Q: The target is a Nudix hydrolase domain-containing protein from Sphingomonadales: MTISTLHPKTGEPLPPAIPAATLIIYRDAPHGHQSELLMVVRAQSMAFAGGAAVFPGGKVDDADVDFASHIIKQQSLILPTDEIAARLAAIRETLEETGLALGIVGAHDPHQVAEARAMAHEAISFADICAKMRWQPDILSLTPWARWRPPLLEKRVFDTRFYLINAGNVPMEAKVDATENKSLFWGSAEQALHMADKGEIKVIFPTRRNLERLAQFDVFDAANAHALDHPVEMVMTYIDERADGKWLCIPDGHGYPVTEEHLSSAMRG

The starting binder is a nanobody: QLQLVESGGGLVQAGGSMRLSCAASRNIIDDATGWHRQAPGKQRELVAKIDDISISYADSVKGRFTISRDNTKNTVYLQMNSLKVEDTAVYYCAYGTENSNRIYWGQGTQVTVSS

How does it sit on the target?

A: All structures and outcomes here are computed, not measured. Numbering is sequential along each chain and follows no antibody scheme.

The nanobody gathers Ala32, His36, Lys49, Ala94 and Ile103 around Ile78, in a target loop. Its CDR2 residues Lys49, Asp51 and Ser54 hydrogen-bond to Thr81 in the adjoining target helix. In CDR3, Glu98 lies against target Pro80 and Glu83, while Asn101 reaches target Arg87.

Q: What does Glu98Phe do in the binder?

A: It is expected to enhance affinity greatly, making this the best design so far. The glutamate forms salt bridges with target Arg147 and Arg161, but also sits near the target's acidic Asp82 and Glu83. Phenylalanine rests against target Glu83, Arg147 and Val232. Relief from repulsion and a broad packing surface probably outweigh the lost salt bridges.

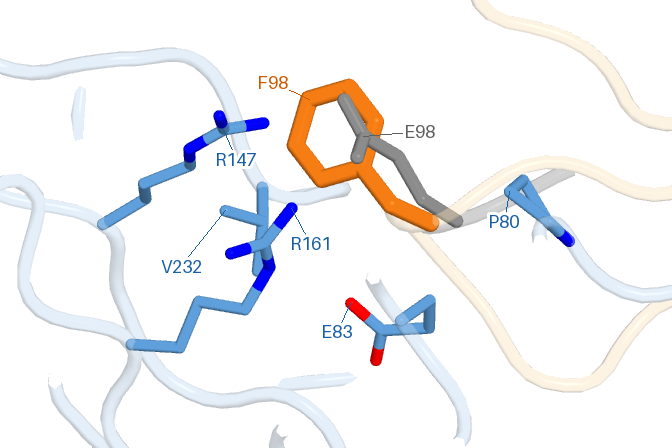
Glu98Phe, with the old side chain gray, the new one orange, and target Pro80, Glu83, Arg147, Arg161 and Val232 blue. In every panel, a dashed line is a polar contact in that particular model; a bond that most other predictions lack is treated as absent in the text.

Q: What about Ile53Thr in CDR2?

A: This variant is expected to be a weaker binder, so Ile53 stays. Isoleucine leans on target Thr81 and Asp82, whereas the smaller threonine only grazes Thr81, suggesting that bulk matters here. Binder Ile29 and Phe98 also lose their respective contacts with target Leu6 and Arg147.

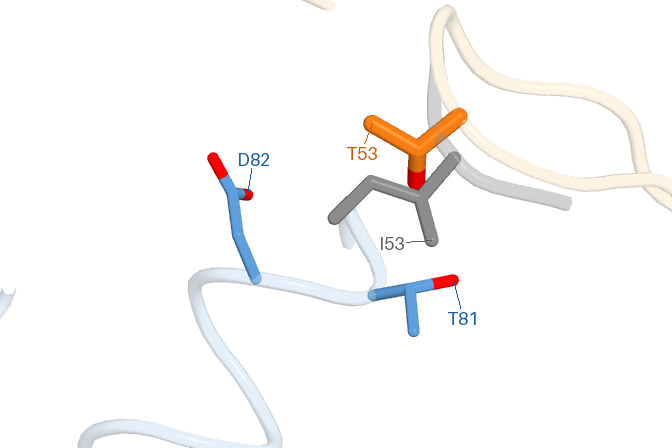
Ile53Thr beside target Thr81 and Asp82.

Q: And Gly96Ala in CDR3?

A: The mutation is predicted to be damaging and is dropped. Glycine skims the target loop from Ile78 to Pro80, and alanine presses on Ile78 and Leu79. Added contact does not itself explain the loss. Space may be tight, or CDR3 may need a backbone shape that favors glycine.

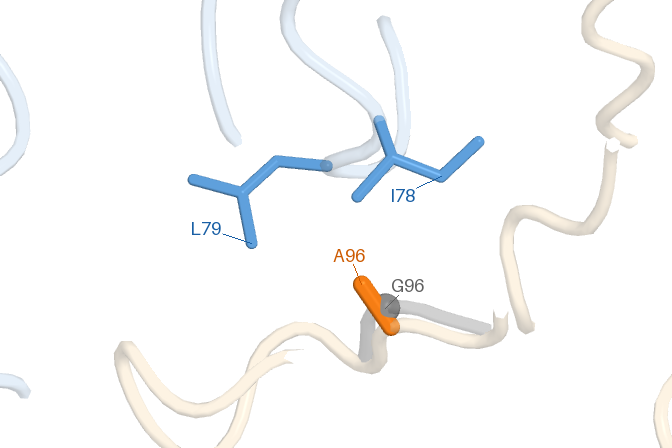
Gly96Ala with target Ile78 and Leu79.

Q: How does Gly96Val compare with the best design so far?

A: It is expected to reduce affinity sharply, so glycine remains. In place of glycine's light touch on the target loop, there is no reliable bound arrangement to examine. A branched side chain would plausibly worsen whatever crowding or strain alanine introduces.

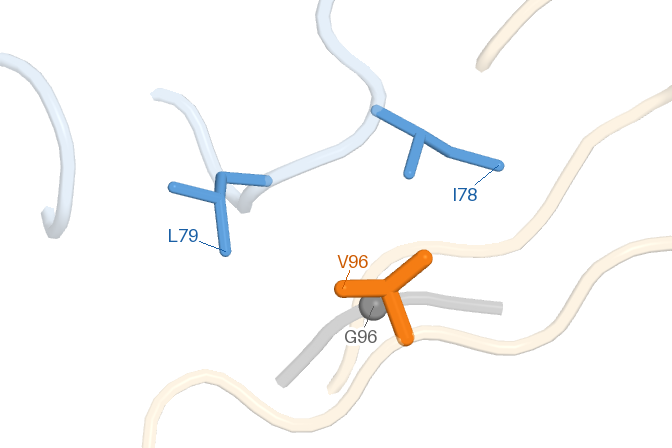
Gly96Val with target Ile78 and Leu79.

Q: What happens with Asp52Leu in CDR2 and Asn101Tyr in CDR3 together?

A: The pair is predicted to be severely damaging, and neither is kept. Binder Asp52 has no consistent partner, but Asn101 hydrogen-bonds to target Arg87 and the backbone of target Leu140 and Leu142. The variant cannot be placed with confidence. A bulky tyrosine may disrupt that compact polar network, though the two mutations' effects cannot be separated.

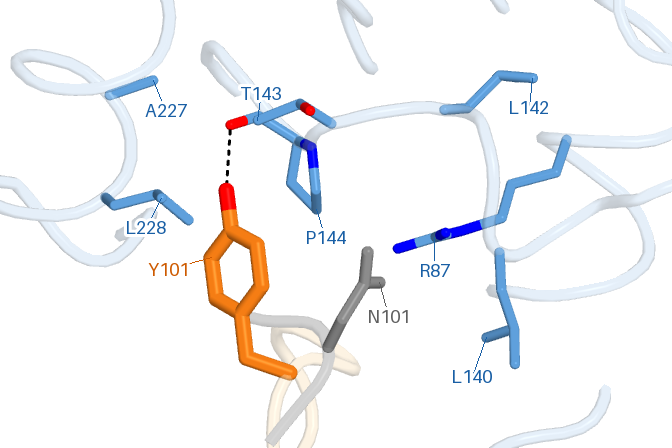
Asn101Tyr amid target residues including Arg87, Leu140, Leu142 and Pro144.

Q: What about Asp51Leu in CDR2?

A: A much weaker binder is expected, so Asp51 stays. The aspartate lies against target Pro80 and hydrogen-bonds to both the backbone and side chain of target Thr81. Leucine's side chain can form neither bond, which may be why no convincing complex emerges.

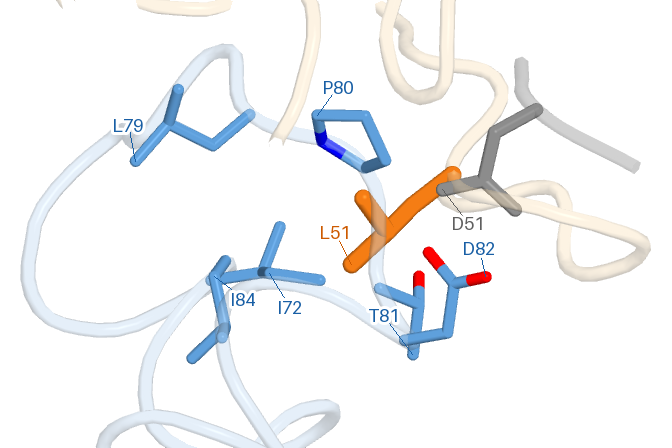
Asp51Leu laid onto the earlier design's pose, near target Leu79, Pro80, Thr81 and Asp82.

Q: And Ser56Tyr in CDR2 with Phe98Tyr in CDR3?

A: Together they are predicted to be advantageous, and both join the best design so far. Where serine hardly reaches target Ile72 and Lys73, Tyr56 settles against these helix residues. Tyr98 keeps the phenylalanine's contacts and adds a hydrogen bond to the backbone of target Val232, as does binder Asn99. Both the extra packing and the new bonds could help, so neither mutation earns the credit alone.

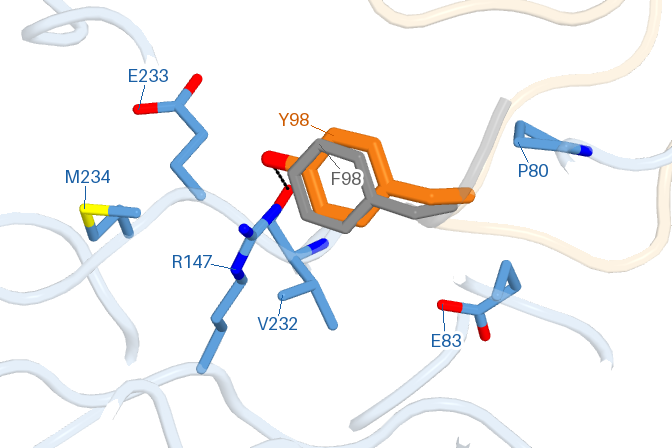
Phe98Tyr among target residues including Glu83, Arg147 and Val232.

Q: What do Ala32Leu and Gly34Phe do together in CDR1?

A: They are expected to reduce affinity greatly and are left out. Binder Ala32 fits against target Ile78, Leu79 and Pro80, while Gly34 just brushes Ile78. With both enlarged, the binding geometry is uncertain. The target loop probably lacks room for at least one of the larger side chains.

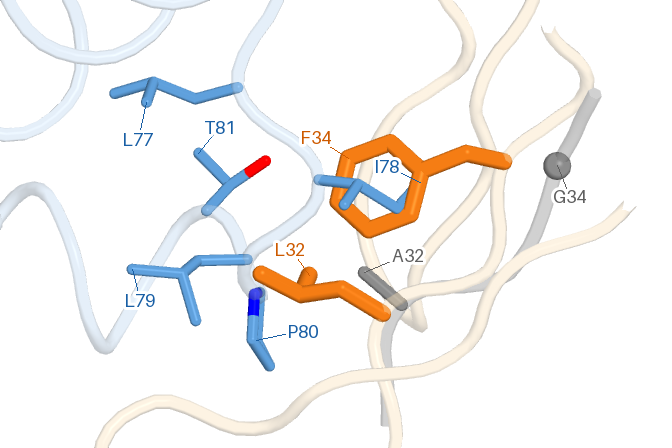
Ala32Leu and Gly34Phe laid onto the earlier design's pose, beside target Leu77 through Thr81.

Q: What about Thr33Met, between those positions?

A: This mutation is expected to enhance affinity and is carried into the best design so far. Both side chains make only glancing contact with target Ile78, so the benefit may be indirect. Binder Asp30 gains a hydrogen bond to target Thr5, and the backbone of binder Tyr98 gains one to target Arg87, although binder Asn99 loses touch with target Pro231.

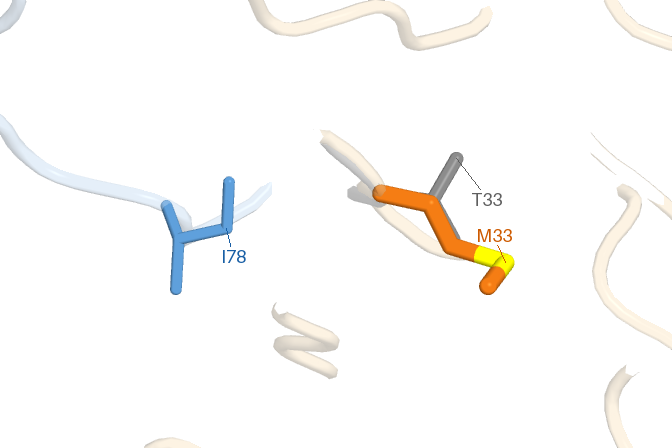
Thr33Met near target Ile78.

Q: How does Ile53Asp fare in CDR2?

A: It is predicted to be highly damaging, so isoleucine is retained. Packing against target Thr81 and Asp82 gives way to a negative charge beside Asp82, and repulsion likely compounds the lost contact. The bond from binder Asp30 to target Thr5 also disappears.

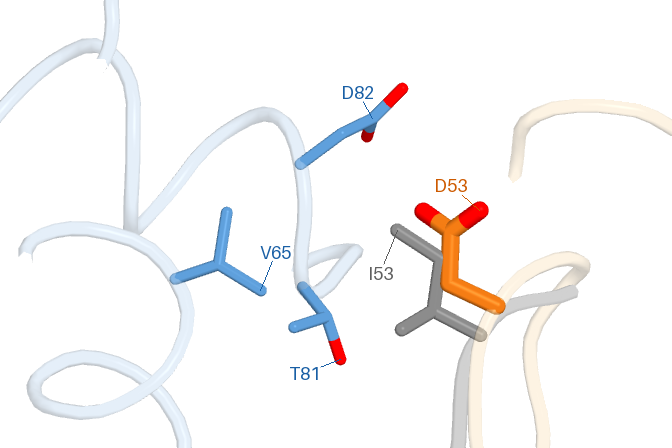
Ile53Asp with target Val65, Thr81 and Asp82.

Q: And Thr97Gly in CDR3?

A: The variant is expected to be a weaker binder and is set aside. Either residue only skirts target Leu79 and Pro80, with glycine also grazing target Arg87, so local contacts explain little. Glycine may loosen CDR3. Some contacts appear elsewhere, but those with target Thr5, Leu6 and Leu77 are lost.

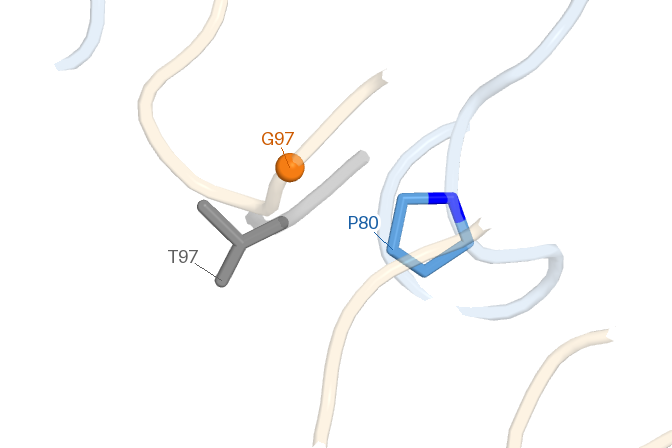
Thr97Gly near target Pro80.

Q: What does Tyr95Phe do in the same loop?

A: It is predicted to be tolerated, with no clear change, so Tyr95 stays. Both residues have only marginal contact with target Ile78, and the hydroxyl seems to contribute little.

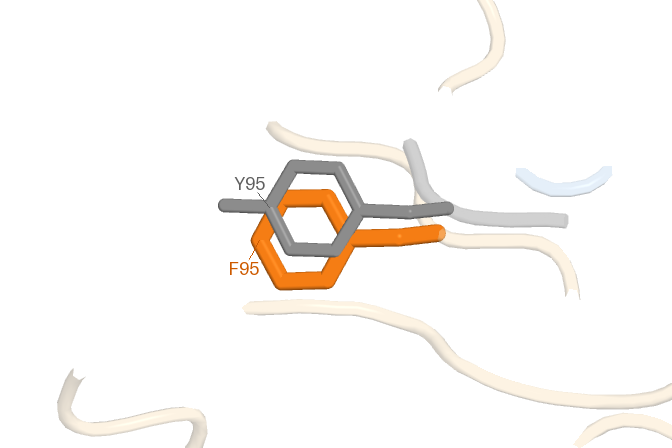
Tyr95Phe, with no target residue close enough to be drawn.

Q: What about Ile29Trp in CDR1?

A: Affinity is expected to stay about the same, and Ile29 is kept. Either side chain rests on target Leu6, and the larger ring finds no additional partner.

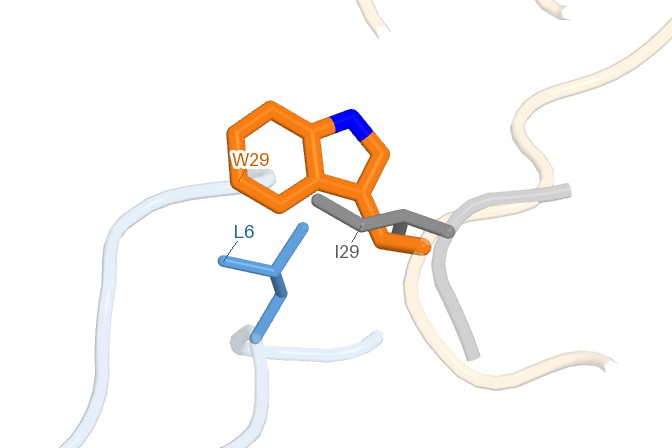
Ile29Trp beside target Leu6.

Q: And Ile53Glu in CDR2?

A: It is expected to reduce affinity and is not adopted. Glutamate preserves the packing against target Thr81 and Asp82 but brings a like charge near Asp82, which probably costs it. The hydrogen bonds from binder Asp30 to target Thr5 and from binder Tyr98 to target Arg87 are also lost.

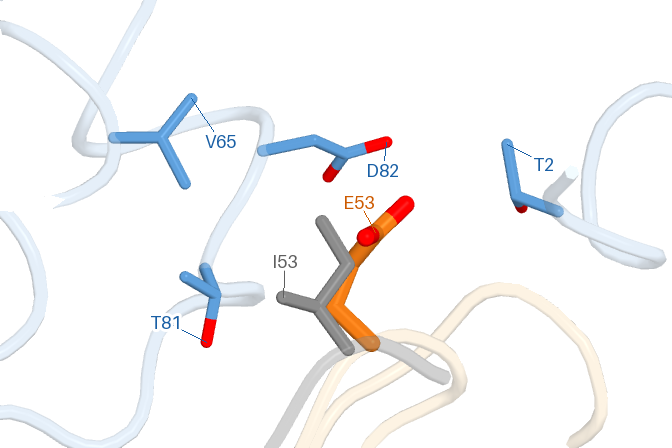
Ile53Glu with target Thr2, Val65, Thr81 and Asp82.

Q: Which design comes out best overall?

A: The one carrying Thr33Met, Ser56Tyr and Glu98Tyr, which has a confidently modelled interface and is expected to be a much stronger binder than the start: QLQLVESGGGLVQAGGSMRLSCAASRNIIDDAMGWHRQAPGKQRELVAKIDDISIYYADSVKGRFTISRDNTKNTVYLQMNSLKVEDTAVYYCAYGTYNSNRIYWGQGTQVTVSS

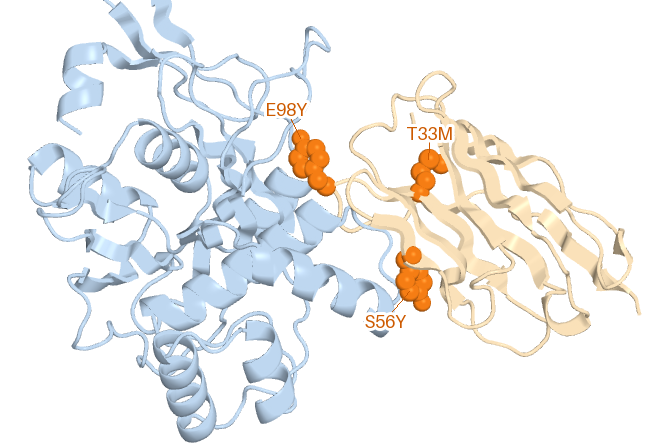
The whole final complex, with the target pale blue, the binder pale orange, and the Thr33Met, Ser56Tyr and Glu98Tyr side chains as orange spheres.

Q: What does this target want from a binder?

A: The predictions favor a close fit around target Ile78 to Thr81, with binder Gly96 retained, Ala32 and Gly34 left small, and Asp51 supplying hydrogen bonds alongside Lys49 and Ser54. They favor an aromatic ring at binder position 98, best as tyrosine paired with Tyr56, plus nonpolar Ile53 and Met33. The polar network of binder Asn101 looks worth preserving, while positions 29 and 95 allow some latitude.

On the binder, they argue against acidic residues or threonine at 53, leucine at 51, glycine at 97, and added bulk at 96 or at 32 and 34 together.